Minibinder variants against phosphoenolpyruvate--glycerone phosphotransferase

The target is a Bacillota phosphoenolpyruvate--glycerone phosphotransferase, or possibly one domain of it. Its site is a mostly helical surface, edged by loops, where nonpolar side chains lie among lysines.

Target sequence: MEEFKIGDIKKIFESIRDTILKNKDYLTELDSRMGDGDLGLTMSNGFATIVDEIEKISEDDIGILLMKSGMIMANAVPSTMGTLVATAIIKAGKTVKGKQQIGLKDTIDMGSAAIDGIMQRGKAKRGEKTILDSLYPALEALQDVYKSKGTFSEAWEKAYEGAAKGVLETKKMKSVHGRAGWYAEKTVGYQDPGAMAGAFIIEGIRNYICGMST

Starting binder, 65 residues: EPFNFSAATPEQFNQLQDIIYEVVREGGGKTRAENIAAYRRRSREAGMSEEAIDQFLVLLEVILD

Here is the predicted structure of the unmutated complex.
Amino acid sequence: MEEFKIGDIKKIFESIRDTILKNKDYLTELDSRMGDGDLGLTMSNGFATIVDEIEKISEDDIGILLMKSGMIMANAVPSTMGTLVATAIIKAGKTVKGKQQIGLKDTIDMGSAAIDGIMQRGKAKRGEKTILDSLYPALEALQDVYKSKGTFSEAWEKAYEGAAKGVLETKKMKSVHGRAGWYAEKTVGYQDPGAMAGAFIIEGIRNYICGMST
Amino acid sequence: EPFNFSAATPEQFNQLQDIIYEVVREGGGKTRAENIAAYRRRSREAGMSEEAIDQFLVLLEVILD
């Protein structure tokens, strides 16, 4: 598989939903230490709502489907993380508006736009103990495999490894943003729950592309 | 800041989303200001309140920026 069609996008959201749901309690536990304690529930609800709603949508434009999906997330999860994830999906959709098929290069352009959107909306940058700290290493891995003319499966396996490594690196970071910023020194030693959510999103994509069961 | 859509009913939410999709689908070659003007005009024609129009403009601006 070296190209995605509209049906693959729907199945990717199903895989993300399943991955997040499987890890819901872990995300909530991490978020209880540094935030509101609801991240696992809100992300599970958001992706489940996307899956349920896009099943009903007849759409051939991958970009439009993604923008619709992001708006569904924005409405279902009116939280800071929900807004950032919604923004990422919408910005990714913009890069592929008008396309009925997307390849590895498109997923790199989508990831770059998603990260830019999160940085702008969240007023955040890499190294500040956020979702960016898993998404950036994943994007870099996609870019490296693409330059080496690797396959979709190779690229997304490396993206997952990059995201997972990025989450571990957040243990050394002090939180800057949100409620966790109040406890900045006390967040050192714990993985960032937003980065972990980002890694589960990347894992869900990898699982579909590489034919893995969750 | 989280998105806020409280000025719209569920039906109005769907209508405003559809207007945004239509503007985005048709907006190639238009400036940001032209796309926003088209969004506002269609939303007013559909009977949306200025508060609902302003709340949903945030979504369109995410797409346009």

All structures and outcomes here are computational predictions, with no experimental measurement behind them. Each trial edits the running best binder, initially the starting design, and is compared with it.

1. If we introduce p.Leu64Pro in helix 3, where leucine only grazes target Lys94, should we expect the binder to improve? No, expect a large decline, with no reliable bound pose. Proline lacks the backbone NH that a helix uses for hydrogen bonding, so it may distort this end of the binder.

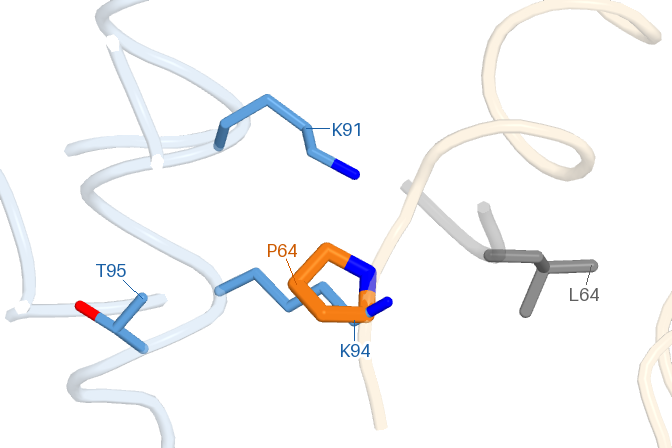
The edit p.Leu64Pro on the earlier design's pose, with the old side chain gray, the new one orange and target Lys91, Lys94 and Thr95 blue. In every panel, a dashed line is a polar contact in that particular model; the description keeps to bonds found in a majority of the models.

2. Is the interaction likely to be reinforced by p.Leu59Arg with p.Asp65Ser, where the helix 3 leucine rests on target Met71 and the terminal aspartate brushes Lys91 and Lys94? No, it is likely to be severely undermined, and the binder cannot be placed confidently. Burying a charge against methionine is a plausible cause, though the edits are not tested separately.

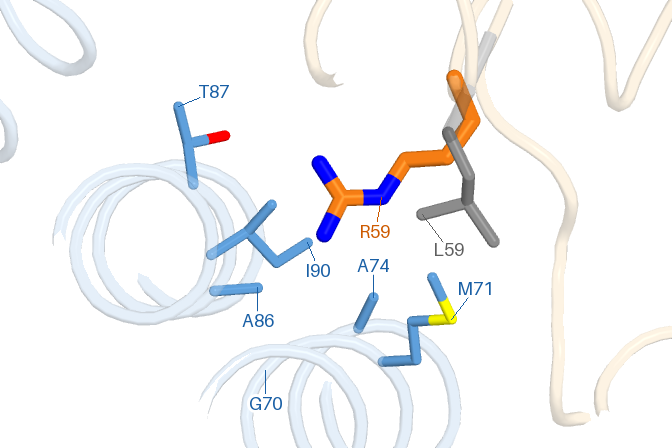
The edit p.Leu59Arg on the earlier pose, near target Met71, Thr87 and Ile90.

3. Binder Val24, in helix 1, contacts target Met67 and Lys97, with a backbone hydrogen bond to the latter. How is the favourability of binding affected by p.Val24Trp, together with p.Asp65Tyr at the loosely engaged terminus? It is predicted to fall sharply, leaving no dependable pose. Tryptophan may be too bulky here, but the tyrosine could also contribute.

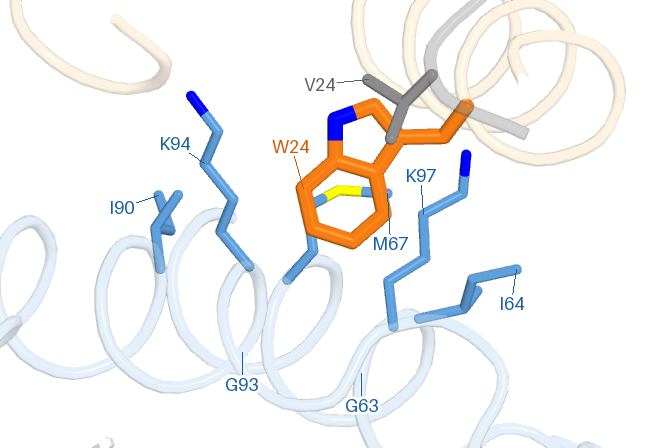
The edit p.Val24Trp, with target Ile64, Met67, Lys94 and Lys97.

4. Should we expect improvement from p.Tyr21Trp and p.Asp65Trp, replacing a helix 1 tyrosine that lies against target Lys68 and the aspartate that skims Lys91 and Lys94? No, expect a decline. The pose becomes uncertain, so contacts cannot show which large ring is responsible.

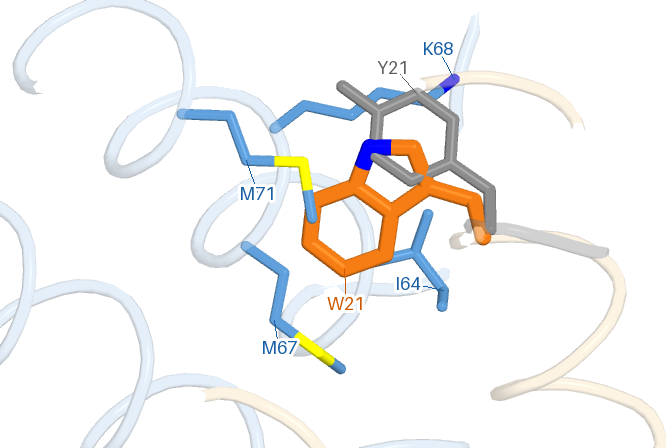
The edit p.Tyr21Trp on the earlier pose, beside target Ile64, Lys68 and Met71.

5. Binder Phe3, in the N-terminal loop, nestles against target Ala74, Thr83 and Arg121 and has a backbone hydrogen bond to Thr83. Is p.Phe3Ser likely to reinforce the interaction? No, it is predicted to weaken it greatly, and no convincing pose emerges. The ring probably anchors the loop by filling space that a small, polar serine cannot.

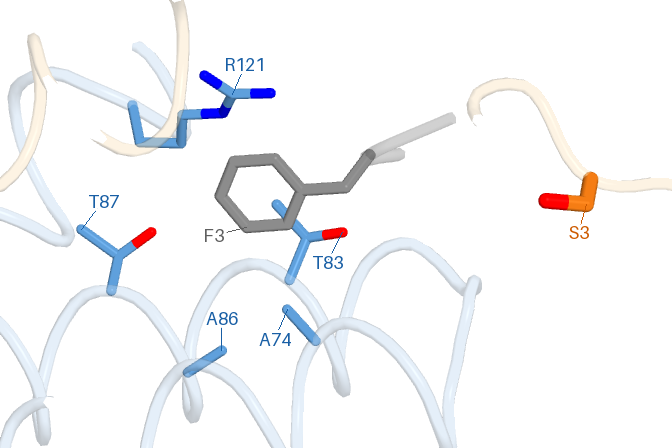
The edit p.Phe3Ser on the earlier pose, with target Ala74, Thr83 and Arg121.

6. How is the thermodynamic favourability of binding affected by p.Glu1Gln, at a loop residue with a backbone hydrogen bond to target Arg121? It is predicted to be essentially unaffected, and the starting design remains the running best. Glutamine keeps that bond, which suggests that the side chain's charge matters little.

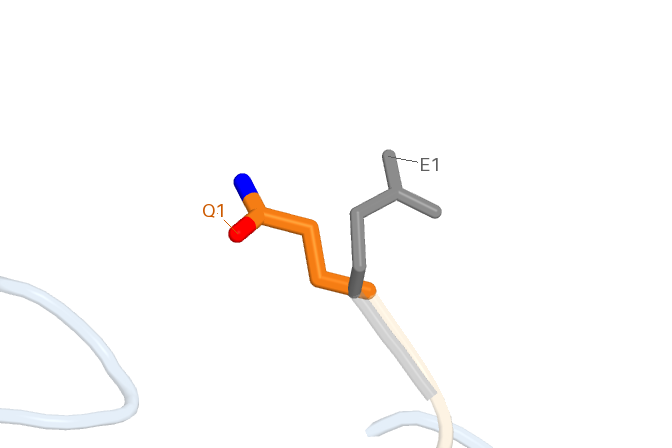
The edit p.Glu1Gln, with no target residue near enough to be drawn.

7. Binder Gln17, in helix 1, touches target Met71, while Gly27, in a loop, has no steady contact. If we introduce p.Gln17Met and p.Gly27Met, should we expect improvement? Yes, improvement is expected, and both edits are carried forward. Met17 keeps the Met71 contact, Met27 reaches target Lys97, and binder Ile63 now also meets Met71. Added nonpolar packing probably helps, though neither edit can be credited alone.

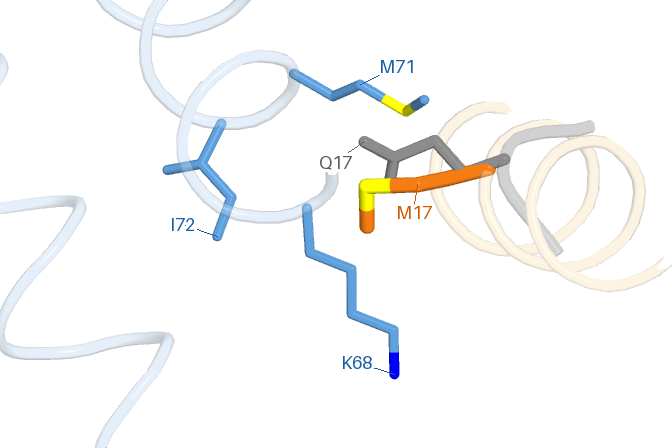
The edit p.Gln17Met, with target Lys68, Met71 and Ile72.

8. Binder Arg25, in helix 1, forms a salt bridge with target Glu59, leans on Ile64 and sits near the like charge of Lys68. Is the interaction likely to be reinforced by p.Arg25Met? No, it is likely undermined. Methionine still touches Ile64, but the salt bridge goes, as does binder Ile63's contact with target Met71. The charge pair seems to outweigh any repulsion from Lys68.

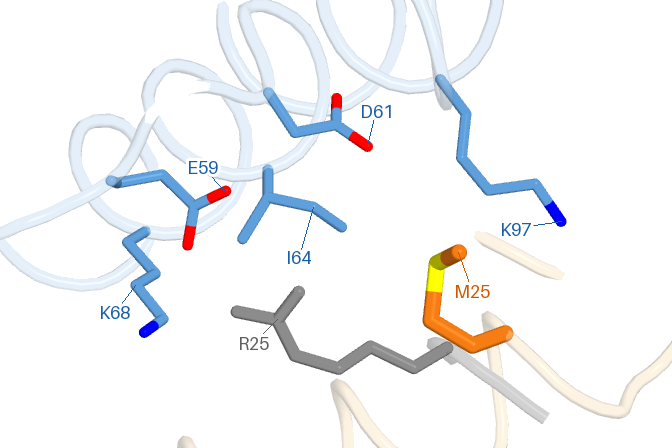
The edit p.Arg25Met, with target Glu59, Ile64 and Lys68.

9. How does the favourability of binding respond to p.Val24Phe, where valine sits against target Met67 and Lys97? It is computed to go down. Phenylalanine keeps those contacts and adds target Ile64 and Lys94, while binder Ile63 loses target Met71. The larger ring may touch more of the target yet disturb how the helices sit on it.

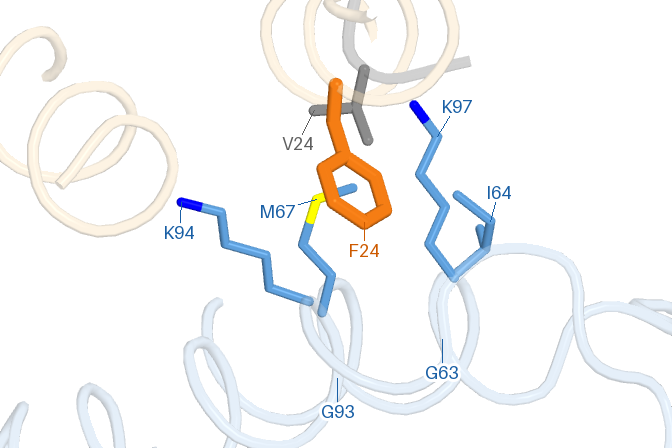
The edit p.Val24Phe, among target Ile64, Met67, Lys94 and Lys97.

10. Should we expect a better binder from p.Pro2Ser with p.Phe3His, in the loop where proline meets target Ser79 and phenylalanine meets Ala74, Thr83 and Arg121? No, expect a steep decline, without a trustworthy pose. Histidine's smaller, more polar ring may pack poorly, and losing proline may loosen the loop, but their effects cannot be separated.

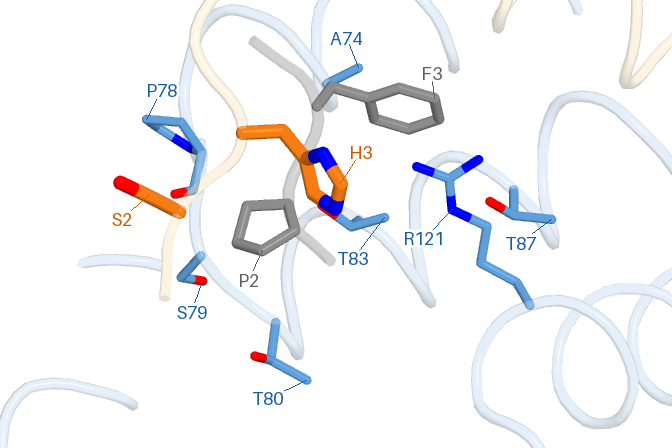
The edits p.Pro2Ser and p.Phe3His on the earlier pose, with target Ala74, Ser79, Thr83 and Arg121.

11. With Met17 and Met27 now in the binder, is p.Phe3Ser likely to reinforce the interaction when it removes the ring lying on target Ala74, Thr83 and Arg121? No, a large loss is again predicted, and the placement is unresolved. Gains elsewhere apparently cannot make up for this anchor.

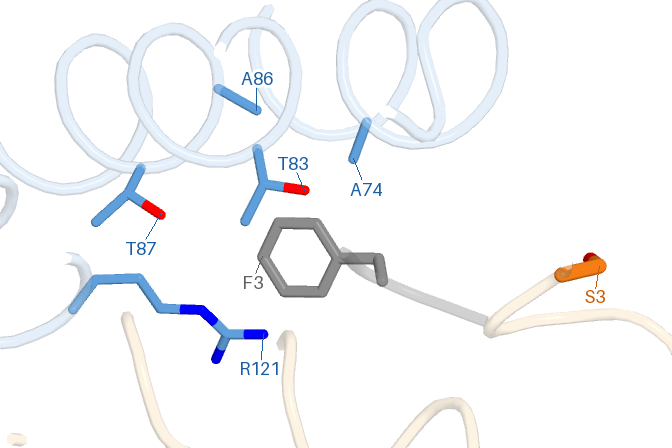
The edit p.Phe3Ser on the earlier pose, near target Ala74, Thr83, Thr87 and Arg121.

12. Binder Val62, in helix 3, contacts target Ile90 and Lys91, with a backbone hydrogen bond to Lys91. How does p.Val62Tyr affect the favourability of binding? It is predicted to drop a long way. Tyrosine keeps the backbone bond and gains packing and a hydrogen bond with target Arg121, but gives up valine's packing. Its ring probably cannot fit the space that valine fills.

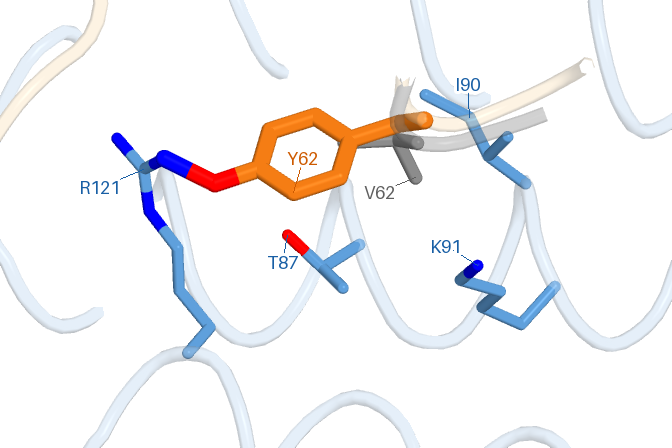
The edit p.Val62Tyr, with target Thr87, Ile90, Lys91 and Arg121.

13. If we introduce p.Tyr21Leu in helix 1, where tyrosine now rests on target Lys68 and Met71, should we expect improvement? Yes, a large improvement is expected, and the edit joins the running best. Leucine keeps both contacts and adds target Ile64. Binder Met17 gains target Lys68 and Ile72, and binder Asp18 forms a salt bridge with Lys68, although binder Ile63 loses Met71. The more compact side chain may let helix 1 settle closer, consistent with the decline when tryptophan was among the edits in trial 4.

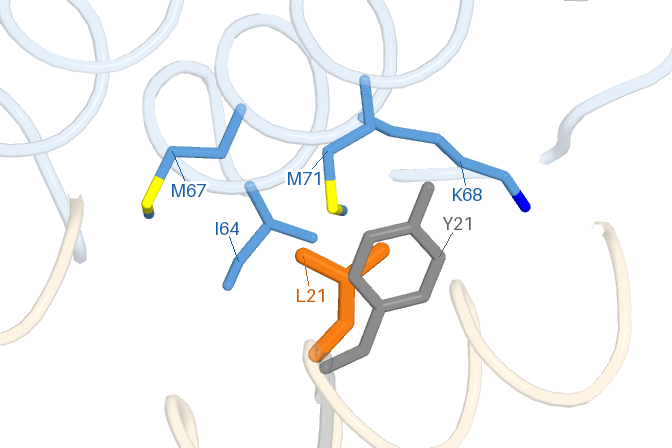
The edit p.Tyr21Leu, with target Ile64, Met67, Lys68 and Met71.

14. Binder Ile63, in helix 3, lies against target Met67 and Ile90 with a backbone hydrogen bond to Lys94, while binder Asp65 grazes target Lys91, Lys94 and Gln120. Are p.Ile63Met and p.Asp65Ser likely to reinforce the interaction? No, they likely undermine it. Met63 adds target Met71 and Ser65 hydrogen bonds to both lysines, but binder Val62 loses its backbone bond to Lys91. The contacts do not clearly explain the decline; losing a branched side chain or a negative charge near lysines could matter.

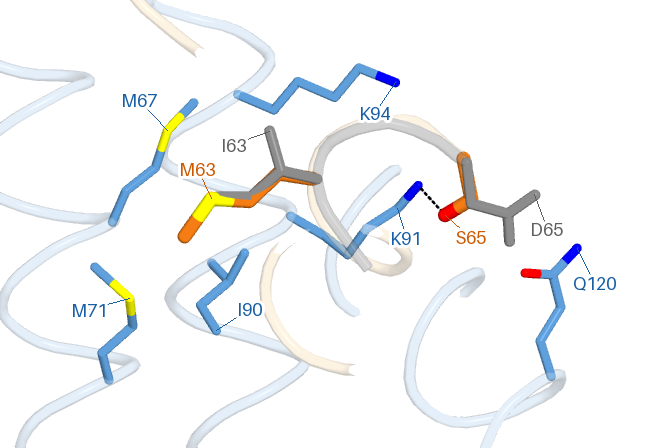
The edits p.Ile63Met and p.Asp65Ser, with target Met67, Met71, Ile90, Lys91 and Lys94.

15. What happens to the favourability of binding when p.Val24Tyr replaces the valine lying on target Met67 and Lys97? It is computed to fall steeply. Tyrosine adds target Ile64 and a backbone bond to Lys97, and binder Phe13 reaches target Met71. However, binder Met17, Asp18 and Met27 lose their respective links to target Ile72, Lys68 and Lys97. A ring here again seems to shift helix 1.

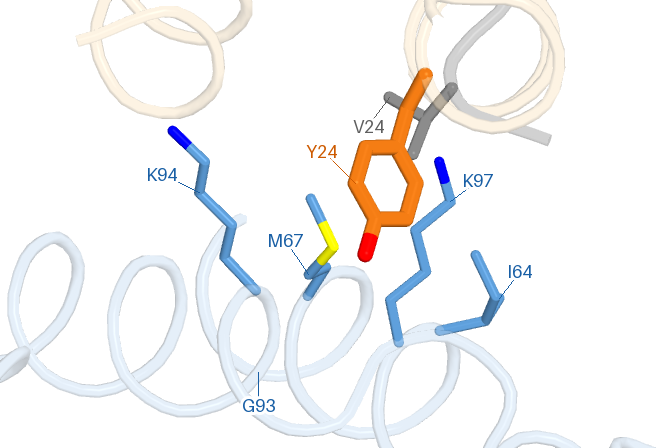
The edit p.Val24Tyr, beside target Ile64, Met67 and Lys97.

16. Should we expect improvement from p.Phe13Ala, where a helix 1 phenylalanine leans on target Asn75? Yes, improvement is expected, and the edit is kept. Alanine hardly reaches Asn75, but binder Met17 now packs there and binder Asn14 hydrogen bonds to target Lys68, while binder Glu1 loses its bond to target Arg121. Removing the ring may give neighbouring residues room to engage.

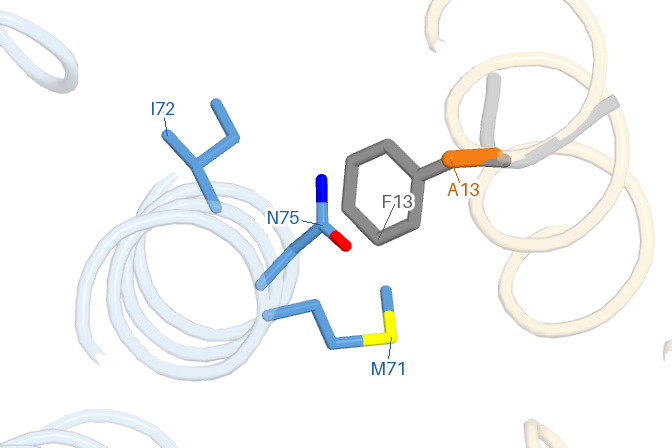
The edit p.Phe13Ala, with target Met71, Ile72 and Asn75.

The best design overall carries p.Phe13Ala, p.Gln17Met, p.Tyr21Leu and p.Gly27Met. It ranks far above the start in the predictions, with a confidently modelled interface.

Final sequence: EPFNFSAATPEQANQLMDIILEVVREMGGKTRAENIAAYRRRSREAGMSEEAIDQFLVLLEVILD

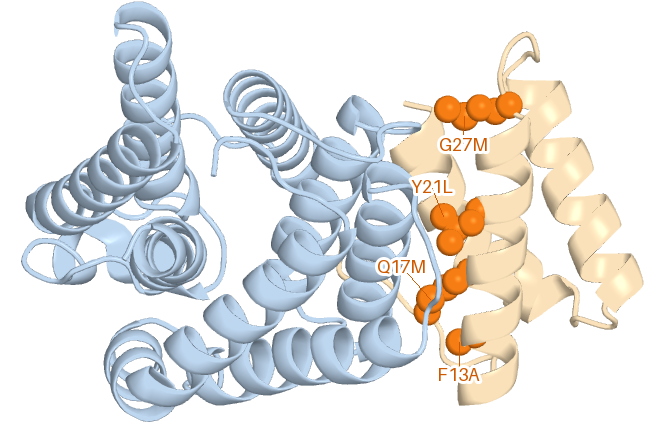
The whole final complex, with the target pale blue, the binder pale orange and side chains that differ from the start as orange spheres.

What does this target want from a binder? The predictions favour aliphatic side chains over target Ile64, Met67, Met71 and Ile90, supplied by binder Met17, Ile20, Leu21 and Val24 in helix 1 and Leu59, Val62 and Ile63 in helix 3. They favour phenylalanine at binder position 3, against target Ala74, Thr83 and Arg121, and a small residue at 13. Around this core, the preferred design pairs binder Arg25 with target Glu59, binder Asn14 and Asp18 with target Lys68, and binder Met27 with target Lys97.

The predictions disfavour aromatic rings at binder positions 21, 24 and 62, serine at 3, proline at 64 and loss of the charge at 25. Arginine at 59 is also suspect, though tested only alongside another edit. Along the helices, they favour side chains that fit over larger ones that merely touch more of the target.